Mutations in a minibinder against replication factor A protein 3

The starting design was a 67-residue minibinder with two helices and a short strand, set against replication factor A protein 3 from Agaricomycetes. All structures and binding effects described here were computed predictions, not measurements.

Target: MADHVTPRVNFAQHSKFVGRTVRVAGKVKKTNHDQTLVLECSDGGEILAKMSMEHQVDTAFVELIGQVLEPGVLKVRAVISLSDDMDTKILNYVAELWHDPKYESMF

Starting design: MASREEKLKFLRDLEAFAEEINRGKIYPFEGFSEDESPEETRKNLESIYRLELREIKRLRRKLEREQ

Modelled complex:
Amino acid sequence: MADHVTPRVNFAQHSKFVGRTVRVAGKVKKTNHDQTLVLECSDGGEILAKMSMEHQVDTAFVELIGQVLEPGVLKVRAVISLSDDMDTKILNYVAELWHDPKYESMF
Amino acid sequence: MASREEKLKFLRDLEAFAEEINRGKIYPFEGFSEDESPEETRKNLESIYRLELREIKRLRRKLEREQ
Repeated sequence: MADHVTPRVNFAQHSKFVGRTVRVAGKVKKTNHDQTLVLECSDGGEILAKMSMEHQVDTAFVELIGQVLEPGVLKVRAVISLSDDMDTKILNYVAELWHDPKYESMF
Repeated sequence: MASREEKLKFLRDLEAFAEEINRGKIYPFEGFSEDESPEETRKNLESIYRLELREIKRLRRKLEREQ
């Protein structure tokens, strides 16, 4: 089931998906001049997100869709803005349970 | 296996997140294929997320009716 849908991951999970496209939600911590940004994932780890162009997202929370290039590095293909009052506990809960065998029958 | 109450909590949280995603603006940087324009990518992602939210709601409602 997860193989038919782009999986949602947090920092702890993402390194198992090197080479694959994933969805990562989190908080934008910093945007750099070299078209990269630092995303704090829902479980506290930080991923360097490489973008092909400068983006103008004005929200603190986003979902990134991109390919895991190596542990800690994501090549971004799209950014989805989220509300600035997004509940971080929901973000982490969704990522953790997306991969939990106890919930496999739902998907 | 998760209990019915655990599954409902997950589906409600997932629904809330999926609703936020559907309210969000999509900024496509690259197409997922060479022939796909950024606007086509935006429309495809909008459709994917809309269908995901609809399926989550369907699953939640189905589980609520089983008790």

The binder's first helix laid Phe10, Leu14 and Phe17 on a hydrophobic target surface that included Val94, Leu97 and Met106. Its strand region made backbone hydrogen bonds with target Arg77, Val79 and Ser81, while its second helix placed Glu52 against target Arg8 and Arg23. Mutated positions below always belong to the binder.

Step 1. Mutating lysine 25 to glutamate, in the loop before the strand, was predicted to weaken binding. The hydrogen bonds to target Ser81 survived the charge reversal, but the first helix lost packing on target Tyr93, Ile80 and Leu82. The local contacts did not explain these losses.

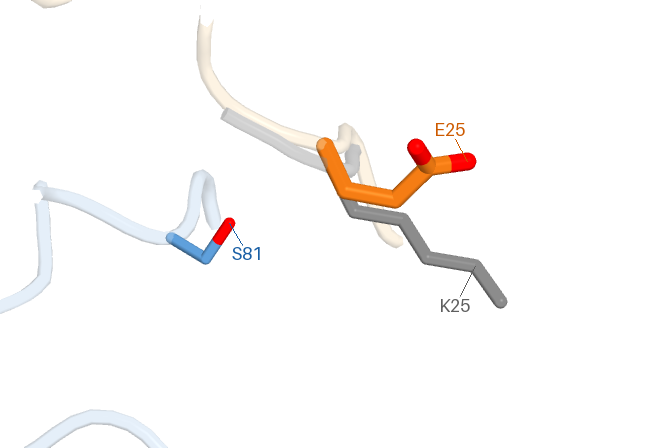
Lysine 25 to glutamate beside target Ser81, with the old side chain gray, the new one orange and target residues blue. The close-ups each come from a single predicted structure, whose polar contacts are dashed; some don't hold up in repeat predictions, and the text doesn't count them.

Step 2. Leucine 14 to valine, phenylalanine 17 to serine and glycine 24 to phenylalanine were together predicted to destabilize the complex. Val14 no longer reached target Trp98, and small, polar Ser17 gave up the ring's packing on target Leu82, Leu91 and Val94. Phe24 found target Ile80 and Leu82, but binder Lys25 lost its bonds to target Ser81. Reduced hydrophobic burial was a plausible cause.

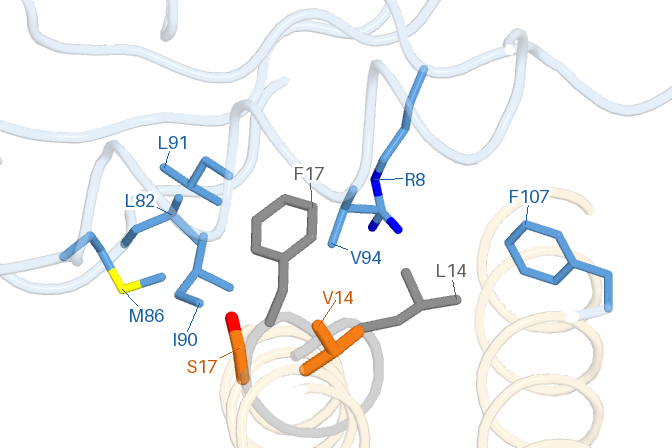
Phenylalanine 17 to serine and leucine 14 to valine, with target Leu82, Met86, Ile90, Leu91 and Val94.

Step 3. Weaker binding was predicted for proline 28 to methionine with glutamate 52 to tryptophan. In the strand, Met28 packed on target Ala78. Trp52 reached target Trp98 but gave up the salt bridges to target Arg8 and Arg23, probably a poor exchange beside two positive charges.

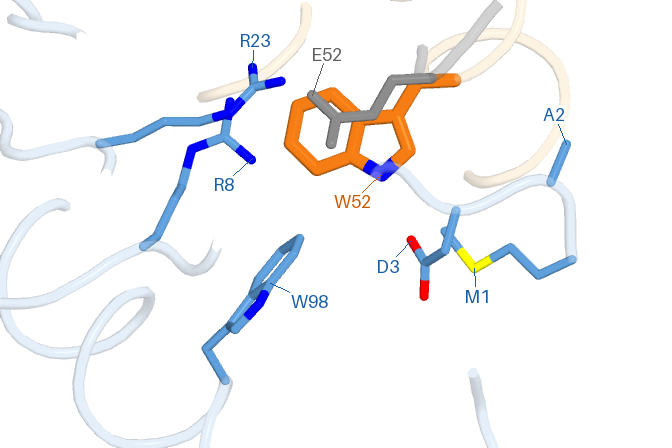
Glutamate 52 to tryptophan, with target Arg8, Arg23 and Trp98.

Step 4. Glutamate 6 to aspartate left predicted binding essentially unchanged, and was not kept. The shorter acid still lay against target Tyr103, suggesting that this first-helix contact needed little reach.

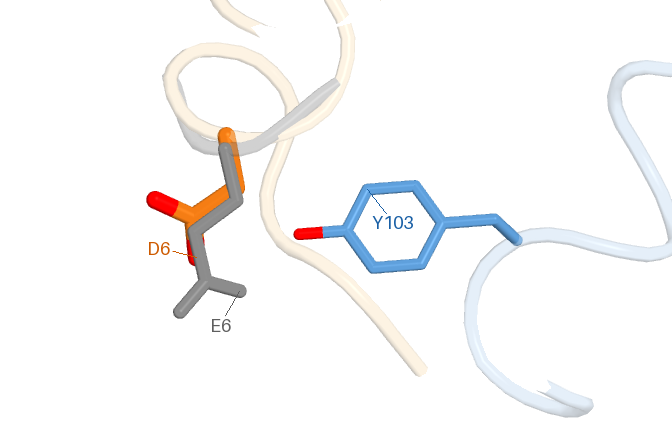
Glutamate 6 to aspartate beside target Tyr103.

Step 5. Combining phenylalanine 17 to tryptophan with leucine 59 to phenylalanine was predicted to weaken binding. Trp17 met the same target residues as before, and position 59, in the second helix, still only grazed target Met106. Binder Ile21 lost target Ile80, and binder Glu20 came near the like charge of target Asp85, so the added bulk may have disturbed the fit.

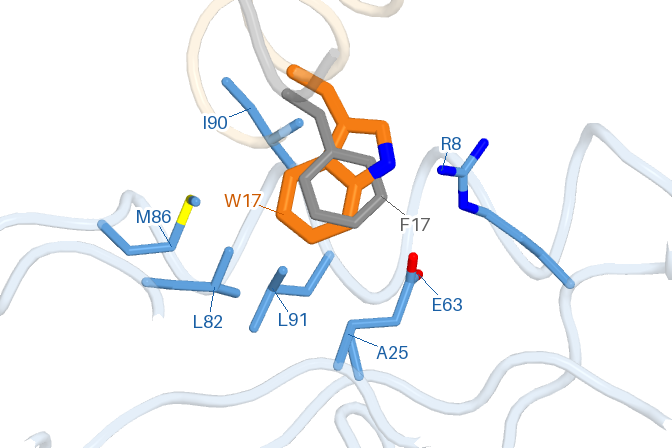
Phenylalanine 17 to tryptophan, with target Arg8, Ala25, Leu82, Met86 and Leu91.

Step 6. Isoleucine 21 to alanine was predicted to strengthen binding, and this design became the running best. Near the end of the first helix, Ile21 had pressed on target Glu63, Ile80 and Leu82, whereas alanine only brushed the last two. Binder Tyr27 traded packing on target Val79 for a hydrogen bond to target Asp58. Removing bulk beside a charged residue may have let the strand settle.

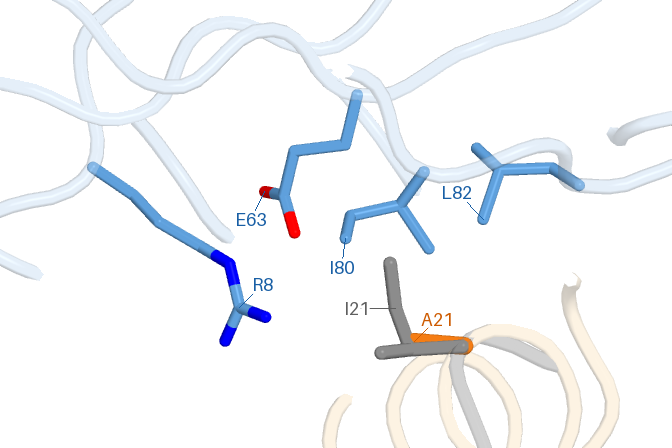
Isoleucine 21 to alanine, with target Glu63, Ile80 and Leu82.

Step 7. Glutamate 30 to phenylalanine, paired with glutamate 52 to aspartate, was predicted to destabilize the complex. In the loop after the strand, Glu30 had formed salt bridges with target Lys75 and Arg77 and a backbone bond to the latter; Phe30 merely skimmed target Ser52. Binder Asp52 retained its arginine partners, making the loop the likelier cause, though neither mutation was tested alone.

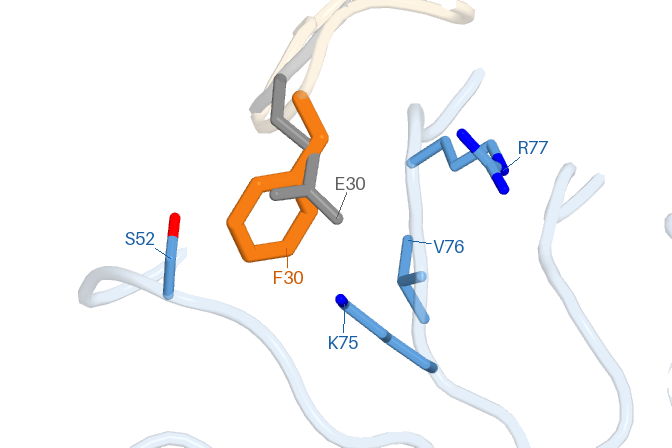
Glutamate 30 to phenylalanine, with target Ser52, Lys75, Val76 and Arg77.

Step 8. Alanine 2 to lysine was predicted to weaken binding sharply. At the binder's N-terminus, Ala2 had nestled against target Lys102 and Tyr103, forming a backbone bond to the former. Lys2 made no lasting contact, and packing loosened along the first helix. A long, positive side chain probably suited this spot beside a target lysine poorly.

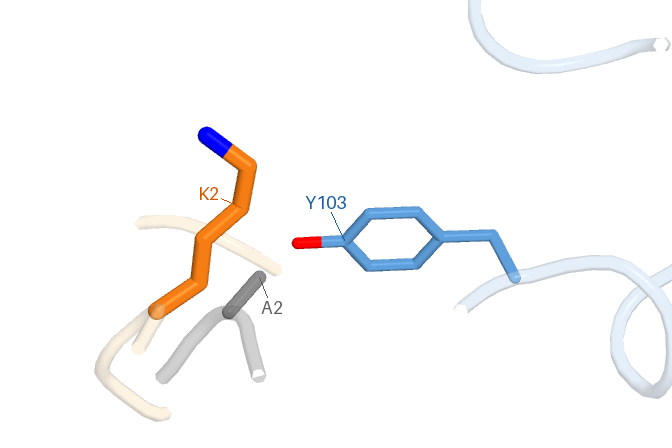
Alanine 2 to lysine near target Tyr103, with the old binder laid onto the new pose.

Step 9. Glutamate 52 to alanine was predicted to destabilize the complex severely. The binder could not be placed reliably, so its new contacts were unknown. Alanine cannot form salt bridges, and, as in step 3, leaving target Arg8 and Arg23 without this acidic partner appeared costly.

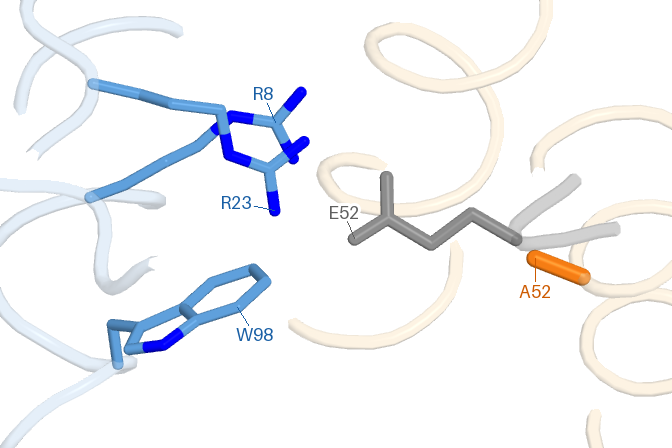
Glutamate 52 to alanine near target Arg8, Arg23 and Trp98, with the variant laid onto the earlier pose.

Step 10. For alanine 21 to phenylalanine with lysine 25 to alanine, much weaker binding was predicted. Phe21 packed on target Leu82, but the binder shifted, Ala25 lost the bonds to target Ser81, and binder Ala2 lost its bond to target Lys102. Crowding at position 21 would agree with step 6, although Ala25 may have contributed.

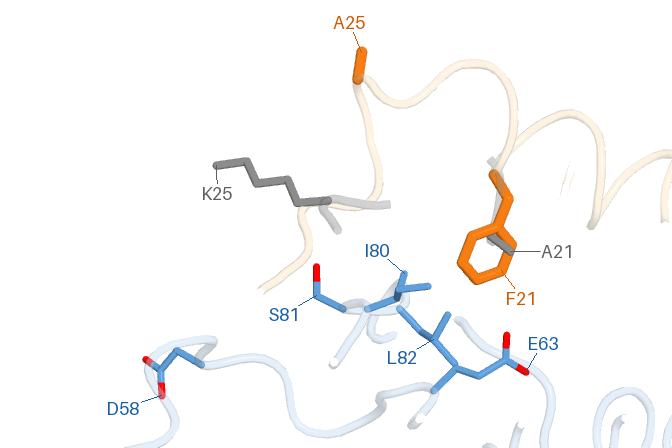
Alanine 21 to phenylalanine and lysine 25 to alanine, with target Ile80, Ser81 and Leu82.

Step 11. Changing glutamate 6 to serine had no appreciable predicted effect, and the running best stood. Serine rested on target Tyr103, which glutamate now touched only lightly, so the charge seemed dispensable.

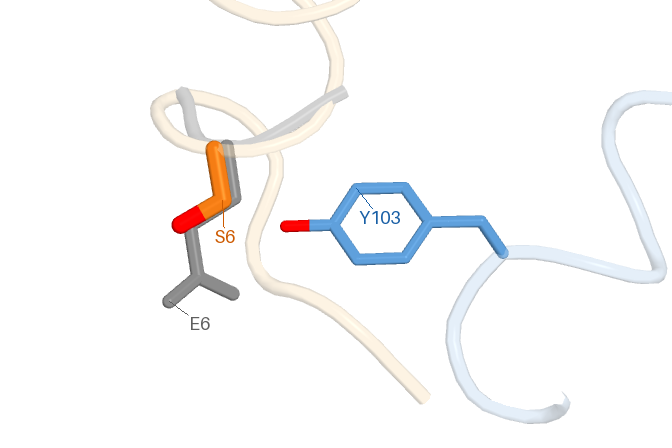
Glutamate 6 to serine beside target Tyr103.

Step 12. Lysine 25 to tyrosine, proline 28 to leucine and glycine 31 to lysine were jointly predicted to destabilize the complex greatly. No dependable placement emerged. The backbones of Lys25 and Gly31 had bonded to target Ser81 and Arg77, respectively. Replacing a rigid proline and a flexible glycine may have reshaped this segment, but the individual effects could not be separated.

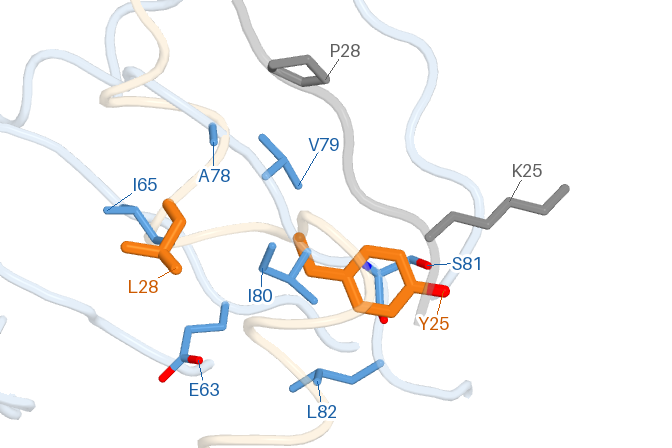
Lysine 25 to tyrosine and proline 28 to leucine near target Ala78, Val79, Ile80 and Ser81, with the variant laid onto the earlier pose.

Step 13. Alanine 2 to proline with alanine 16 to isoleucine was predicted to strengthen binding, and both were carried forward. Proline, which has no backbone NH, lost the hydrogen bond to target Lys102 but still packed on it and on target Tyr103. Compared with step 8, this suggested that compact packing mattered more than the bond. Ile16 gave the first helix a new hydrophobic contact with target Ile90, and either mutation could have supplied the gain.

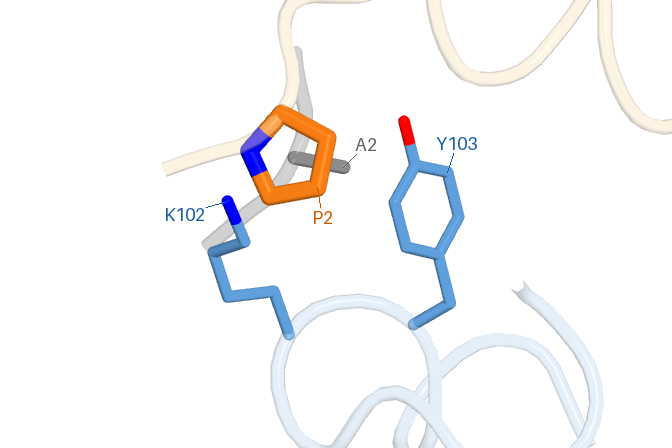
Alanine 2 to proline, with target Lys102 and Tyr103.

Step 14. Phenylalanine 17 to isoleucine, phenylalanine 29 to serine and proline 38 to arginine were predicted to stabilize the complex, giving a new running best. Ile17 withdrew from target Arg8 and Glu63 and packed on target Ile90, Leu91 and Val94, a good match for an aliphatic side chain, while binder Ile16 left target Ile90. Ser29 exchanged ring packing around target Met51 and Met53 for a hydrogen bond to the backbone of target Val76. Arg38, in the second helix, stayed off the interface. Binder Lys25 gained a salt bridge to target Asp58, while binder Glu30 lost its bridge to target Lys75. No mutation could be credited alone.

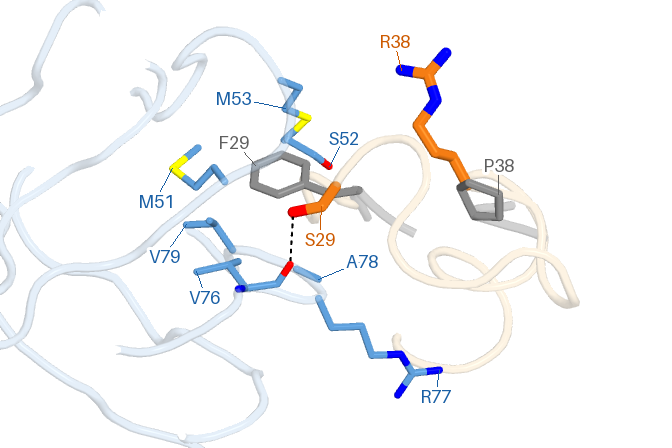
Phenylalanine 29 to serine and proline 38 to arginine, with target Met51, Met53, Val76 and Arg77.

Step 15. Predicted binding held about level with glutamate 20 to serine, lysine 25 to asparagine and tyrosine 27 to phenylalanine, and none was retained. Ser20 replaced packing on target Leu82 and Met86 with hydrogen bonds to target Ser83. Asn25 and Phe27 both lost their polar links to target Asp58 but preserved the backbone pairing, and Phe27 packed on target Met53 and His55. Gains and losses may have cancelled.

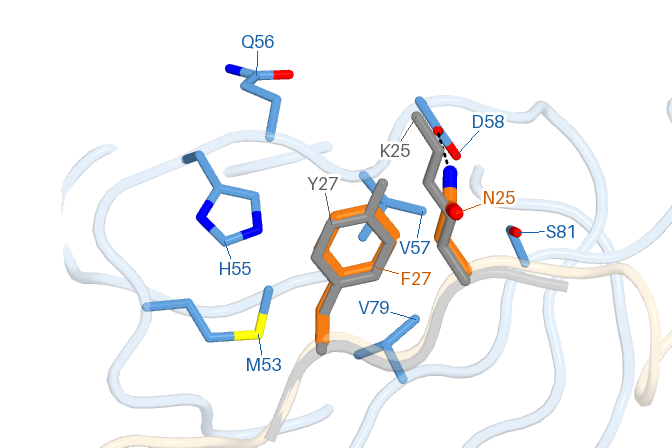
Tyrosine 27 to phenylalanine and lysine 25 to asparagine, with target Met53, His55, Asp58, Val79 and Ser81.

Step 16. Lysine 9 to glycine with leucine 45 to isoleucine made little difference to predicted stability, and the running best remained. Gly9 lost the contact with target Tyr93, whereas Ile45, in the second helix, extended its packing from target Ile65 to Ala78 and Ile80, perhaps compensating.

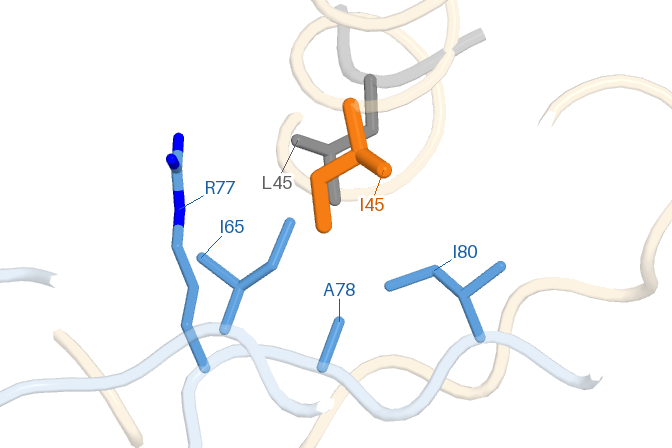
Leucine 45 to isoleucine, with target Ile65, Ala78 and Ile80.

The best design was that of step 14, carrying Pro2, Ile16, Ile17, Ala21, Ser29 and Arg38. It was predicted to bind far more strongly than the start, with a confidently modelled interface.

Final design: MPSREEKLKFLRDLEIIAEEANRGKIYPSEGFSEDESREETRKNLESIYRLELREIKRLRRKLEREQ

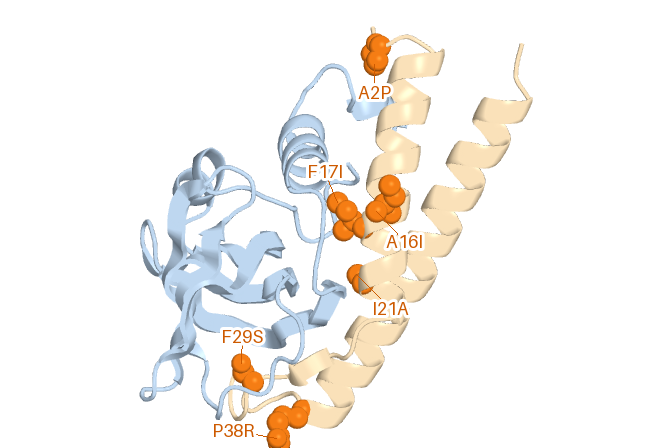
The final complex, with the target pale blue, the binder pale orange and side chains that differ from the start as orange spheres.

For this target, the predictions favored an acid at binder position 52 facing target Arg8 and Arg23, and backbone pairing from binder positions 25, 27 and 29 to target Ser81, Val79 and Arg77. They favored hydrophobic side chains at binder positions 10, 14 and 17 around target Val94, although Phe10 was never varied and Ile17 arrived with other mutations. Compact residues suited position 2, against target Lys102 and Tyr103, and position 21, near target Glu63 and Leu82. Position 6 was tolerant, and position 29 accepted serine. The clearest things to avoid were lysine at 2, glutamate at 25, bulk at 21 and loss of the charge at 52. Serine or tryptophan at 17 and phenylalanine at 30 also appeared unfavorable, though only in combination with other mutations.